User: The target is the ribbon-helix-helix domain-containing protein from Microbulbifer.

Target sequence: MASVIIDGKNADSTRVSISLDEFLWKLVSADFESEADARSWVRQYISTLHTTKGLTAIVRDHCLHRIVKPSLIRRVQGLEAQMDIEEA

Starting binder: DEEDDEEAEKRFVKILISPAEEYIRVYEENPEKFPENREELDKIVKELRKIIKIMKENENDIEKIQQLESSVLKKLAQMIMLFKKRAEKIAKSS

In silico complex, binder last:
């Protein structure tokens, strides 16, 4: 089972390390101009957290929320006039 | 510790399943919008539905859920990338 390791510091300046599934990371990285930008985004999020326990799960949830985008679904659907109903 | 892991995996399943099912529904209701990838998407949807069903039936079995996480993420990633390709083509066509 392959994973990507990201090292950082939490809000208390404690050194931490988290592990993300390779397929989740591939999706997150595709949403940025570079993998380095994706790593910085994750490290910035880690820097706001005051915990070391359960950190991988917290970061994993954050990443998942970023990559599942309702706007992408709507863009593919956009040839249907479904959005007009909600504006009323 | 062990309760923390169980709660984390239950939350992961909740965050994952609803949008995965929405992607599946959109494809199945609009297959004509994916003319170049129809065969690939049909396979992905079939496999993803199977994995999701197992995860729903075993939501309290943390070991089973953990065993399936990479598989569901792999299939969802494949599906999302094909949706991205289609959305890019639509945008270029104006």
């Amino acid at each position: 089972m392959a994973s990507v390791i990201i090292d950082g510091k939490n809000a208390d300046s404690t050194r931490v390390s988290i592990s993300l599934d390779e397929f989740l990371w591939k999706l997150v990285s595709a949403d940025f101009e570079s993998e380095a930008d994706a790593r910085s985004w994750v490290r910035q999020y880690i820097s706001t957290l005051h915990t070391t326990k359960g950190l991988t799960a917290i970061v994993r949830d954050h990443c998942l929320h970023r990559i599942v985008k309702p706007s992408l679904i709507r863009r593919v659907q956009g040839l249907e006039a479904q959005m007009d109903i909600e504006e009323a | 510790d062990e309760e923390d892991d169980e709660e984390a995996e239950k939350r992961f399943v909740k965050i994952l399943i609803s949008p995965a099912e929405e992607y599946i529904r959109v494809y199945e209701e609009n297959p004509e919008k994916f003319p170049e990838n129809r065969e690939e998407l049909d396979k992905i949807v079939k496999e993803l539905r199977k994995i999701i069903k197992i995860m729903k039936e075993n939501e309290n079995d943390i070991e089973k859920i953990q065993q399936l996480e990479s598989s569901v993420l792999k299939k969802l990633a494949q599906m999302i990338m094909l949706f991205k390709k289609r959305a890019e083509k639509i945008a270029k066509s104006s």

Every structure and binding outcome here is a computed prediction, not a measurement.

The first variant is S70H/A77Y, in the binder's third helix. S70 hydrogen-bonds to target D21, and A77 rests on target L27. Is it predicted to bind less well than the starting design?

Expert: No, it is predicted to bind far better, and it becomes the reference, the best design so far. H70 keeps the bond to D21 and adds contact with target M1 and F23, while Y77 lies against target F23, K26 and L27. The rings probably cover surface that the small side chains left open, though their separate contributions are unknown.

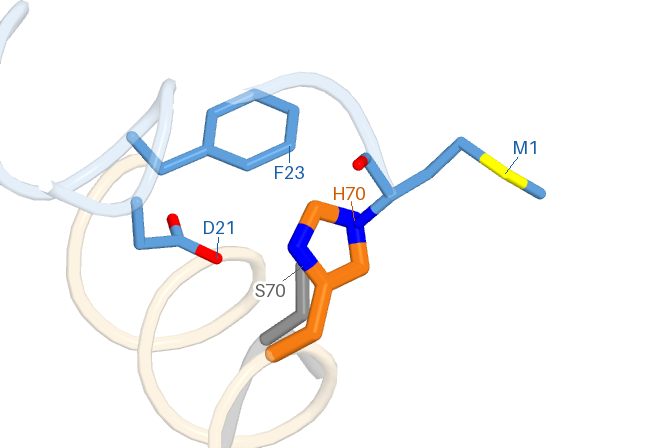
S70H near target M1, D21 and F23, with the old side chain gray, the new one orange and target residues blue. Dashes in these pictures mark polar contacts in a single prediction; some don't hold up in repeat predictions, and the text doesn't count them.

User: Characterise the predicted outcome of V26L/L73R. Binder V26, in the first helix, touches target I73 and Q77; binder L73, in the third, touches target D21 and L24.

Expert: Greatly impaired binding is predicted, so the reference stands. The binder has no reliable placement from which to read contacts. Burying a charge against L24 could be costly even with D21 nearby, but the larger leucine at 26 may also contribute.

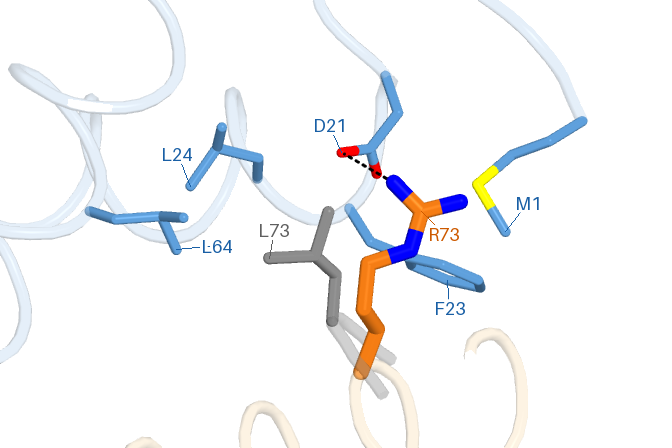
L73R with target M1, D21, F23, L24 and L64.

User: Q66, in the binder's third helix, has no lasting contact with the target. Can you tell me whether Q66K improves or worsens predicted binding?

Expert: It improves it, and this variant becomes the reference. K66 makes no lasting contact either. Elsewhere, the backbone of binder A8 gains a hydrogen bond to target R60, and binder L16 eases away from target L64. Any benefit seems indirect.

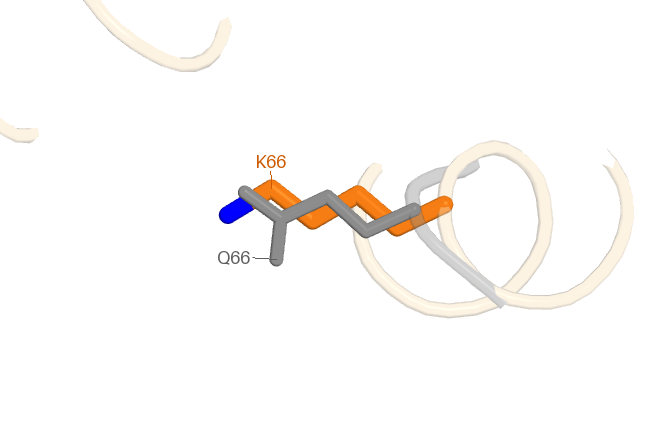
Q66K, with no target residue close enough to draw.

User: S94, the binder's last residue, has no stable hold on the target. Does S94Q bind less well than the reference in the model?

Expert: No, about as well, and it is not kept. Glutamine finds no steady partner either, as might be expected at a loose chain end.

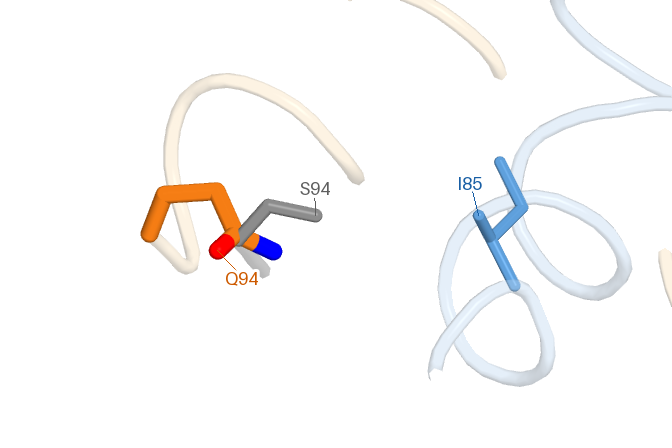
S94Q with target I85.

User: Characterise the computed outcome of V45A/S93A. V45 is in the binder's second helix and S93 ends the third; neither engages the target.

Expert: Improved binding is predicted, and both replacements join the reference. The alanines also stay off the interface, so contacts do not explain the gain. Alanine favors helices more than valine or serine does, which might steady the fold.

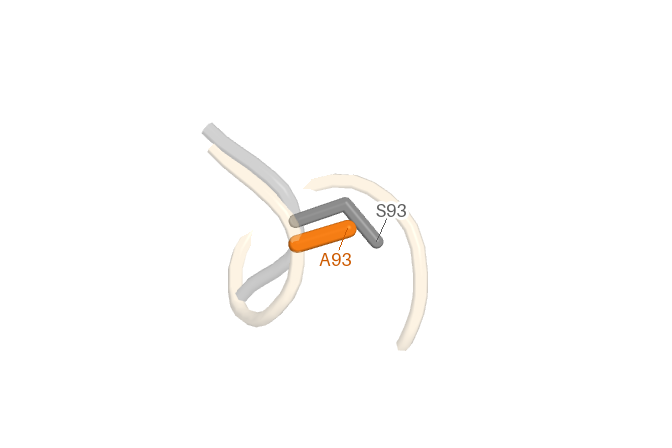
S93A, with no target residue within drawing range.

User: A87, in the binder's third helix, only grazes target L72, R75 and V76. Does A87I improve or worsen predicted binding?

Expert: Neither; it looks neutral, and A87 stays. Isoleucine sits more fully against R75 and V76, so there appears to be room for it, but the added contact brings no evident benefit.

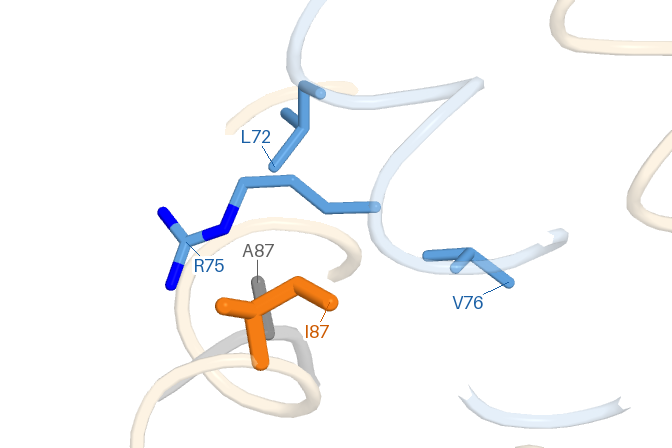
A87I with target L72, R75 and V76.

User: In the binder's first helix, I15 lies against target D61, L64 and H65, and P19 against target V68. Is I15L/P19V expected to bind less well than the reference?

Expert: Yes, less well, so it is dropped. V19 still meets V68, but L15 loses D61. Binder L16 and Y23 gain contacts, while target R60 loses its hydrogen bond to binder A8 and its salt bridge to binder E69. Replacing a proline can alter a helix's course, and leucine branches differently from isoleucine, so either could disturb the fit.

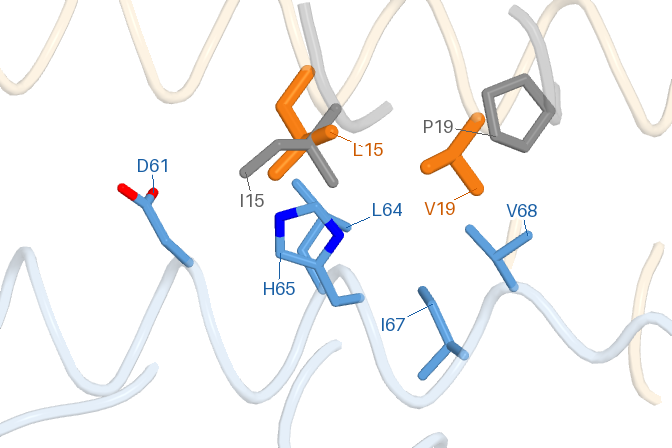
I15L and P19V with target D61, L64, H65, I67 and V68.

User: Characterise the predicted outcome of A8D/I15L. Binder A8, early in the first helix, bonds to target R60 through its backbone, and I15 spans target D61, L64 and H65.

Expert: Impaired binding is predicted, and the reference holds. D8 touches target A57 instead of bonding to R60, and L15 retains only D61. A salt bridge between binder K84 and target D31 also disappears. Leucine again covers less of the patch, which suggests isoleucine's shape suits it better, though D8 may share the cost.

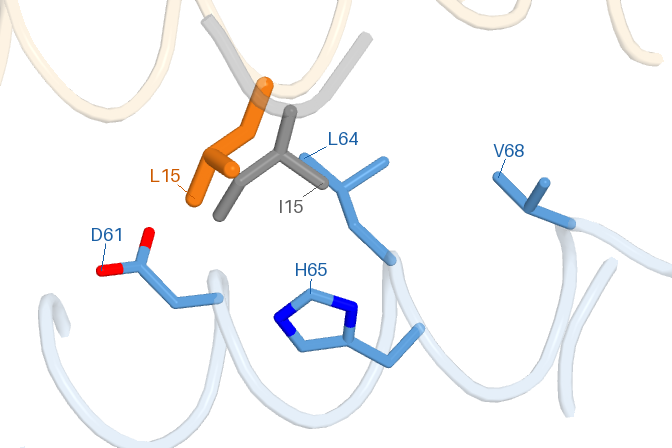
I15L with target D61, L64, H65 and V68.

User: Now S94Q is made on the reference carrying V45A/S93A, where the terminal serine still has no steady target partner. Does it improve or worsen modelled binding?

Expert: Neither; it again looks neutral and is left out. Q94 forms no persistent contact, so this end of the binder seems to matter little.

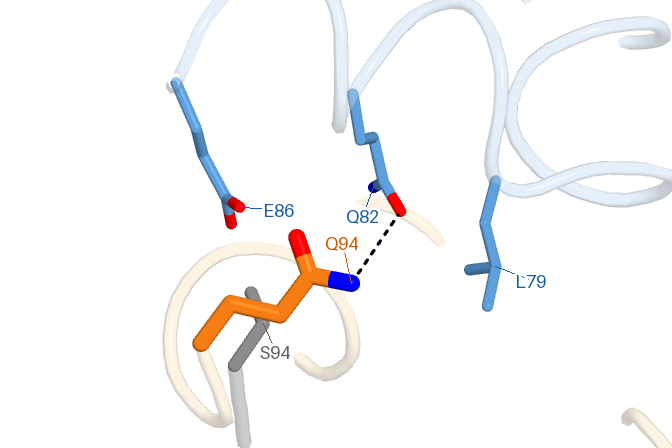
S94Q with target L79, Q82 and E86.

User: Binder K14, in the first helix, makes no regular target contact, and A87 skims target L72, R75 and V76. Is K14R/A87I predicted to bind less well than the reference?

Expert: No, about as well, and neither replacement is kept. R14 stays off the interface. I87 meets target R75, V76 and L79, and binder K33 gains contact with L79 and a hydrogen bond to the backbone of V76. Once more, extra contact here does not raise predicted affinity.

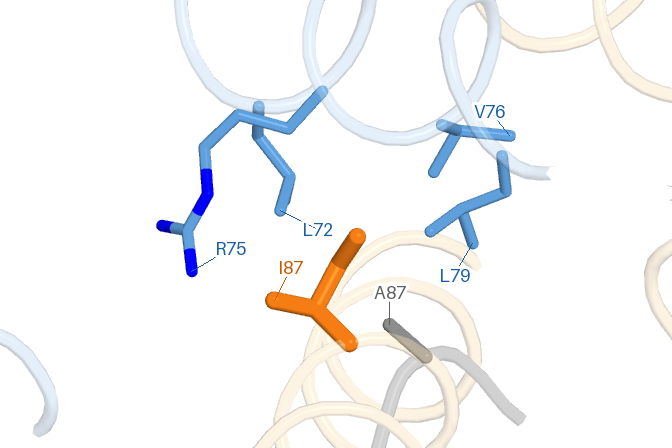
A87I with target L72, R75, V76 and L79.

User: Characterise the computed outcome of A87G, which removes the methyl group that brushes target L72, R75 and V76.

Expert: Impaired binding is predicted, so alanine remains. G87 has no steady contact, and the binder shifts. Binder K84 and R86 find new partners, but binder V26, F34 and F83 come off target I73, V76 and L72, respectively. Since alanine and isoleucine both serve, glycine probably either loosens the helix or removes a small but necessary support.

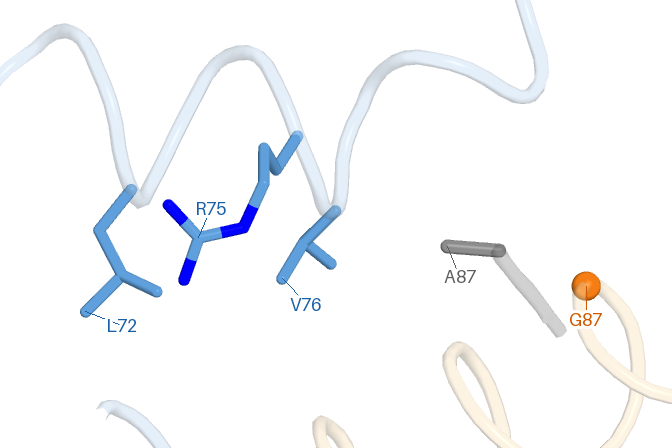
A87G with target L72, R75 and V76.

User: E22, in the binder's first helix, leans on target I73. Can you tell me whether E22F improves or worsens predicted binding?

Expert: It worsens it, and E22 stays. The ring touches both I73 and V68 on the target, and binder L16 and Y23 gain contacts, but the bond from binder A8 to target R60 is lost. The bulk may nudge the helix out of its preferred position, although the contacts give no clear explanation.

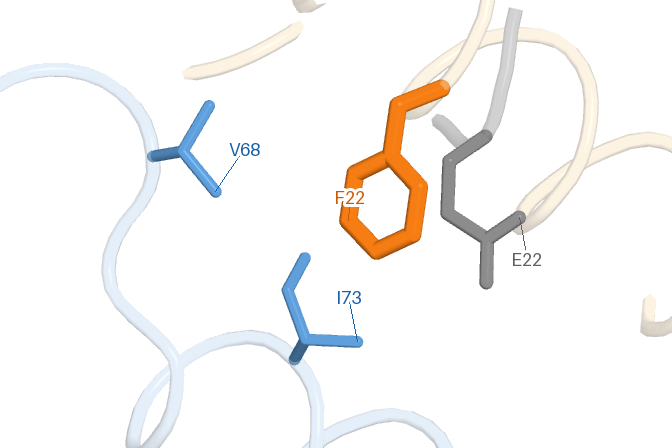
E22F with target V68 and I73.

User: Binder P19 sits on target V68, and binder K74, in the third helix, on target F23. Is P19A/K74M modelled to bind less well than the reference?

Expert: Yes, less well, and it is set aside. M74 keeps F23, but A19 scarcely reaches V68. Binder F12 and L16 gain contacts, while A8 loses target R60 and I15 loses target D61. Both variants lacking P19 give up contacts with R60 and D61, so the proline may help position this helix, though neither tests it alone.

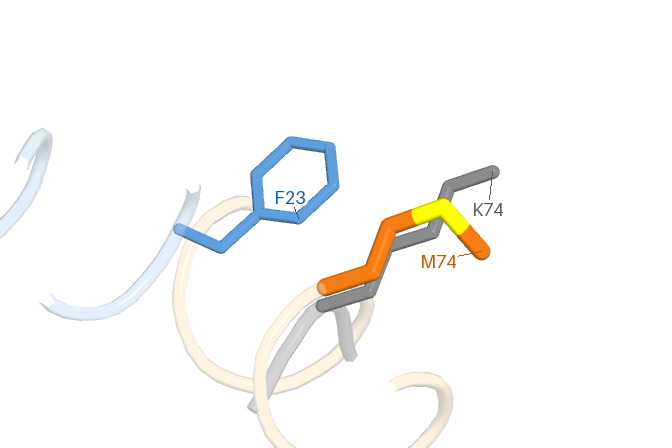
K74M with target F23.

User: Characterise the predicted outcome of E69Y/Y77L, in the binder's third helix. E69 forms a salt bridge with target R60, and Y77 covers target F23, K26 and L27.

Expert: Greatly impaired binding is predicted, and the reference is unchanged. Y69 hardly touches R60, and L77 keeps F23 and L27 but misses K26. Binder I15 and M81 lose target H65 and A30, and binder K84 comes near the like charge of target K69. Losing a charge pair and a broad ring together plausibly accounts for the drop.

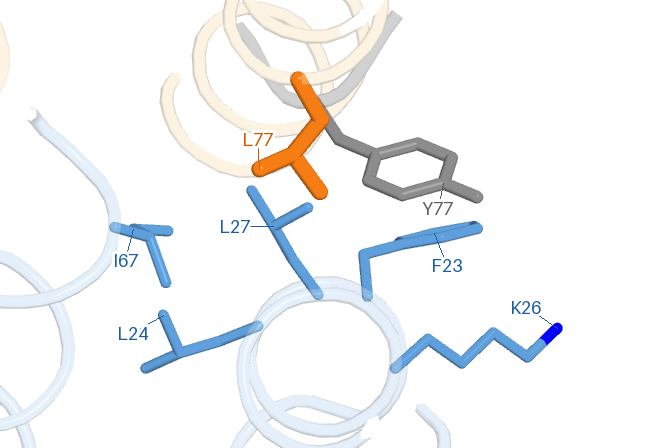
Y77L with target F23, L24, K26, L27 and I67.

User: In the binder's third helix, I80 contacts target L27 and I90 contacts target V76. Does I80F/I90W improve or worsen predicted binding?

Expert: It worsens it, so both isoleucines stay. F80 reaches target L27 and A30, while W90 leaves V76 for target M83. The binder moves, making some new contacts but pulling its V26 and F34 off target I73 and V76. One or both rings may be too large for the original arrangement.

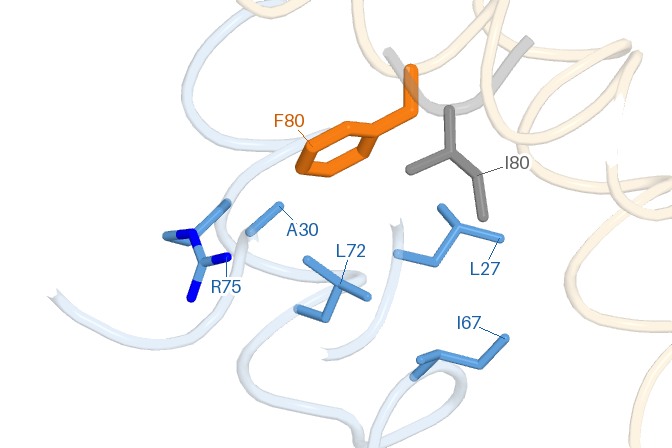
I80F with target L27, A30, I67, L72 and R75.

User: L16, in the binder's first helix, only lightly touches target L64 and V68. Is L16S predicted to bind less well than the reference?

Expert: Yes, far less well, and L16 is retained. Serine just brushes L64. Binder Y23 gains a hydrogen bond to the backbone of target I67, but binder A8, R11 and I15 lose their links to target R60, D61 and H65, respectively. Leucine probably supports the packing of this whole stretch in a way a small polar residue cannot, so light contact need not mean a minor role.

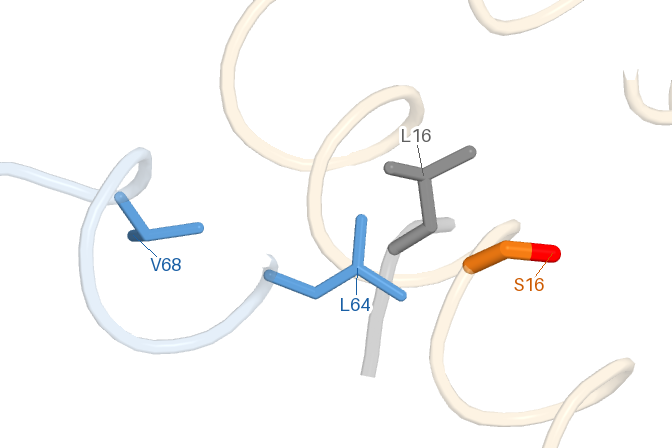
L16S with target L64 and V68.

User: Characterise the modelled outcome of R11Q/F34L. Binder R11, in the first helix, forms a salt bridge with target D61, and binder F34, in a loop, rests on target V76.

Expert: Impaired binding is predicted, and the variant is dropped. Uncharged Q11 only grazes D61, and L34 leaves V76 for a faint contact with target M83. The binder shifts, separating its H70 from target M1 and its F83 from target L72, and breaking the bridge from its K84 to target D31. The lost charge, the lost ring or both could be responsible.

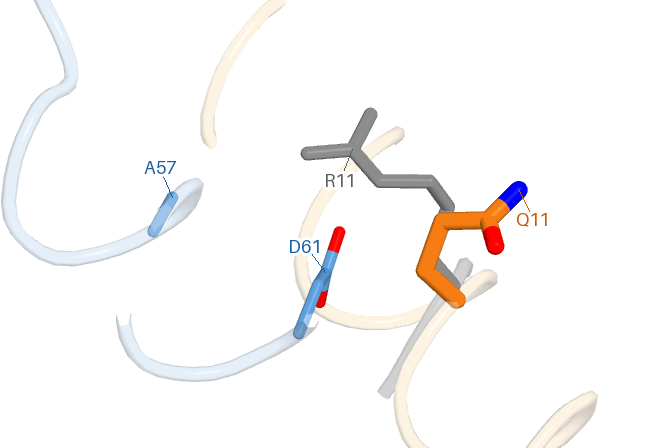
R11Q with target A57 and D61.

User: Binder E69 pairs with target R60, and binder K74 lies along target F23. Can you tell me whether E69D/K74Y improves or worsens predicted binding?

Expert: It worsens it greatly, so the reference stands. Y74 still touches F23, but D69 has no steady partner, and binder A8 also loses R60. Aspartate keeps the charge yet is probably too short to reach. Both variants replacing E69 fare far worse, which suggests its salt bridge matters, though each carries a second replacement.

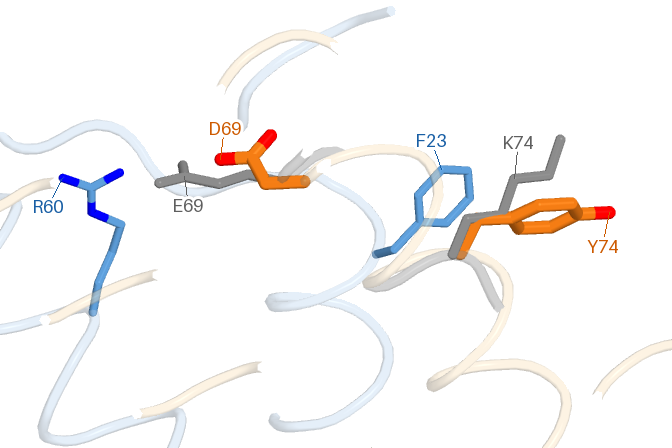
K74Y and E69D with target F23 and R60.

User: Binder I15 touches target D61, L64 and H65, and binder I90 touches target V76. Is I15V/I90L expected to bind less well than the reference?

Expert: Yes, less well, and it is not kept. L90 still meets V76, while the shorter V15 holds L64 and H65 but loses D61. Neither valine nor leucine at 15 covers the whole patch, so isoleucine's length and branching may both count, although an effect of L90 cannot be excluded.

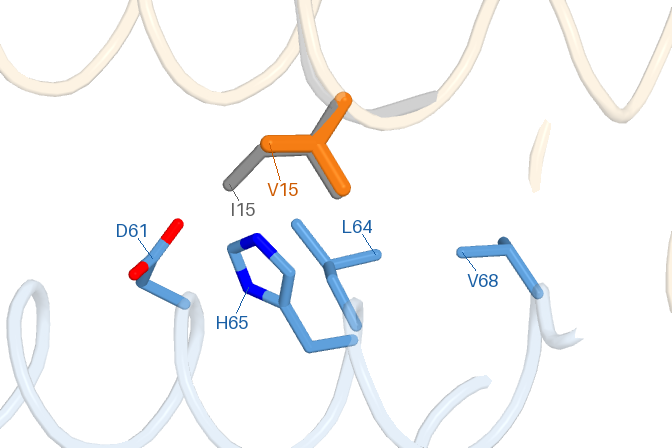
I15V with target D61, L64, H65 and V68.

User: Which design is best overall, and what does this target want from a binder?

Expert: The best carries V45A/Q66K/S70H/A77Y/S93A. It is predicted to bind far better than the starting design, with a confidently modelled interface.

Final binder: DEEDDEEAEKRFVKILISPAEEYIRVYEENPEKFPENREELDKIAKELRKIIKIMKENENDIEKIKQLEHSVLKKLYQMIMLFKKRAEKIAKAS

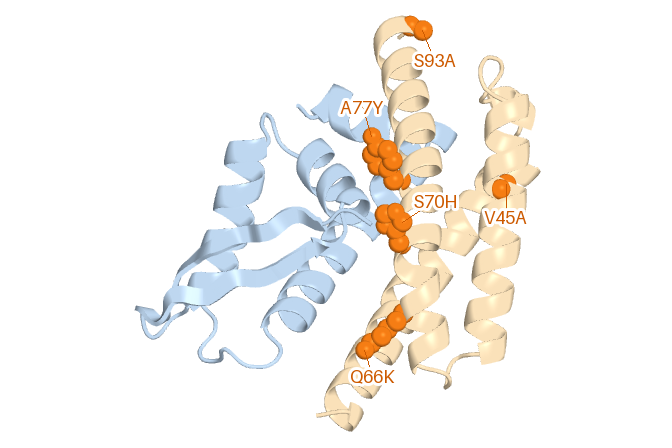
The final complex, with the target pale blue, the binder pale orange and side chains that differ from the start as orange spheres.

The predictions favor rings at binder positions 70 and 77, which together cover target M1, F23, K26 and L27, with H70 also hydrogen-bonding to target D21. They favor a largely nonpolar face: binder F12, I15 and P19 along target L64 and V68, supported by L16; binder L73 and I80 on target L24 and L27; and binder V26, F34, F83 and I90 around target L72, I73 and V76. Long, complementary charged side chains complete it, with binder E9 and E69 pairing with target R60, R11 with target D61, and K84 with target D31. Away from the interface, K66 and the alanine pair at 45 and 93 are favored for reasons the contacts leave open.

The predictions argue against serine at binder position 16, glycine at 87 and phenylalanine at 22. With less certainty, because these come from paired replacements, they also disfavor changing I15, P19 or E69, removing the charge at 11, putting arginine at 73, or placing large rings at 80 and 90. Extra contact alone does not earn better predicted binding; the favored side chains fill open surface while preserving the existing packing and salt bridges.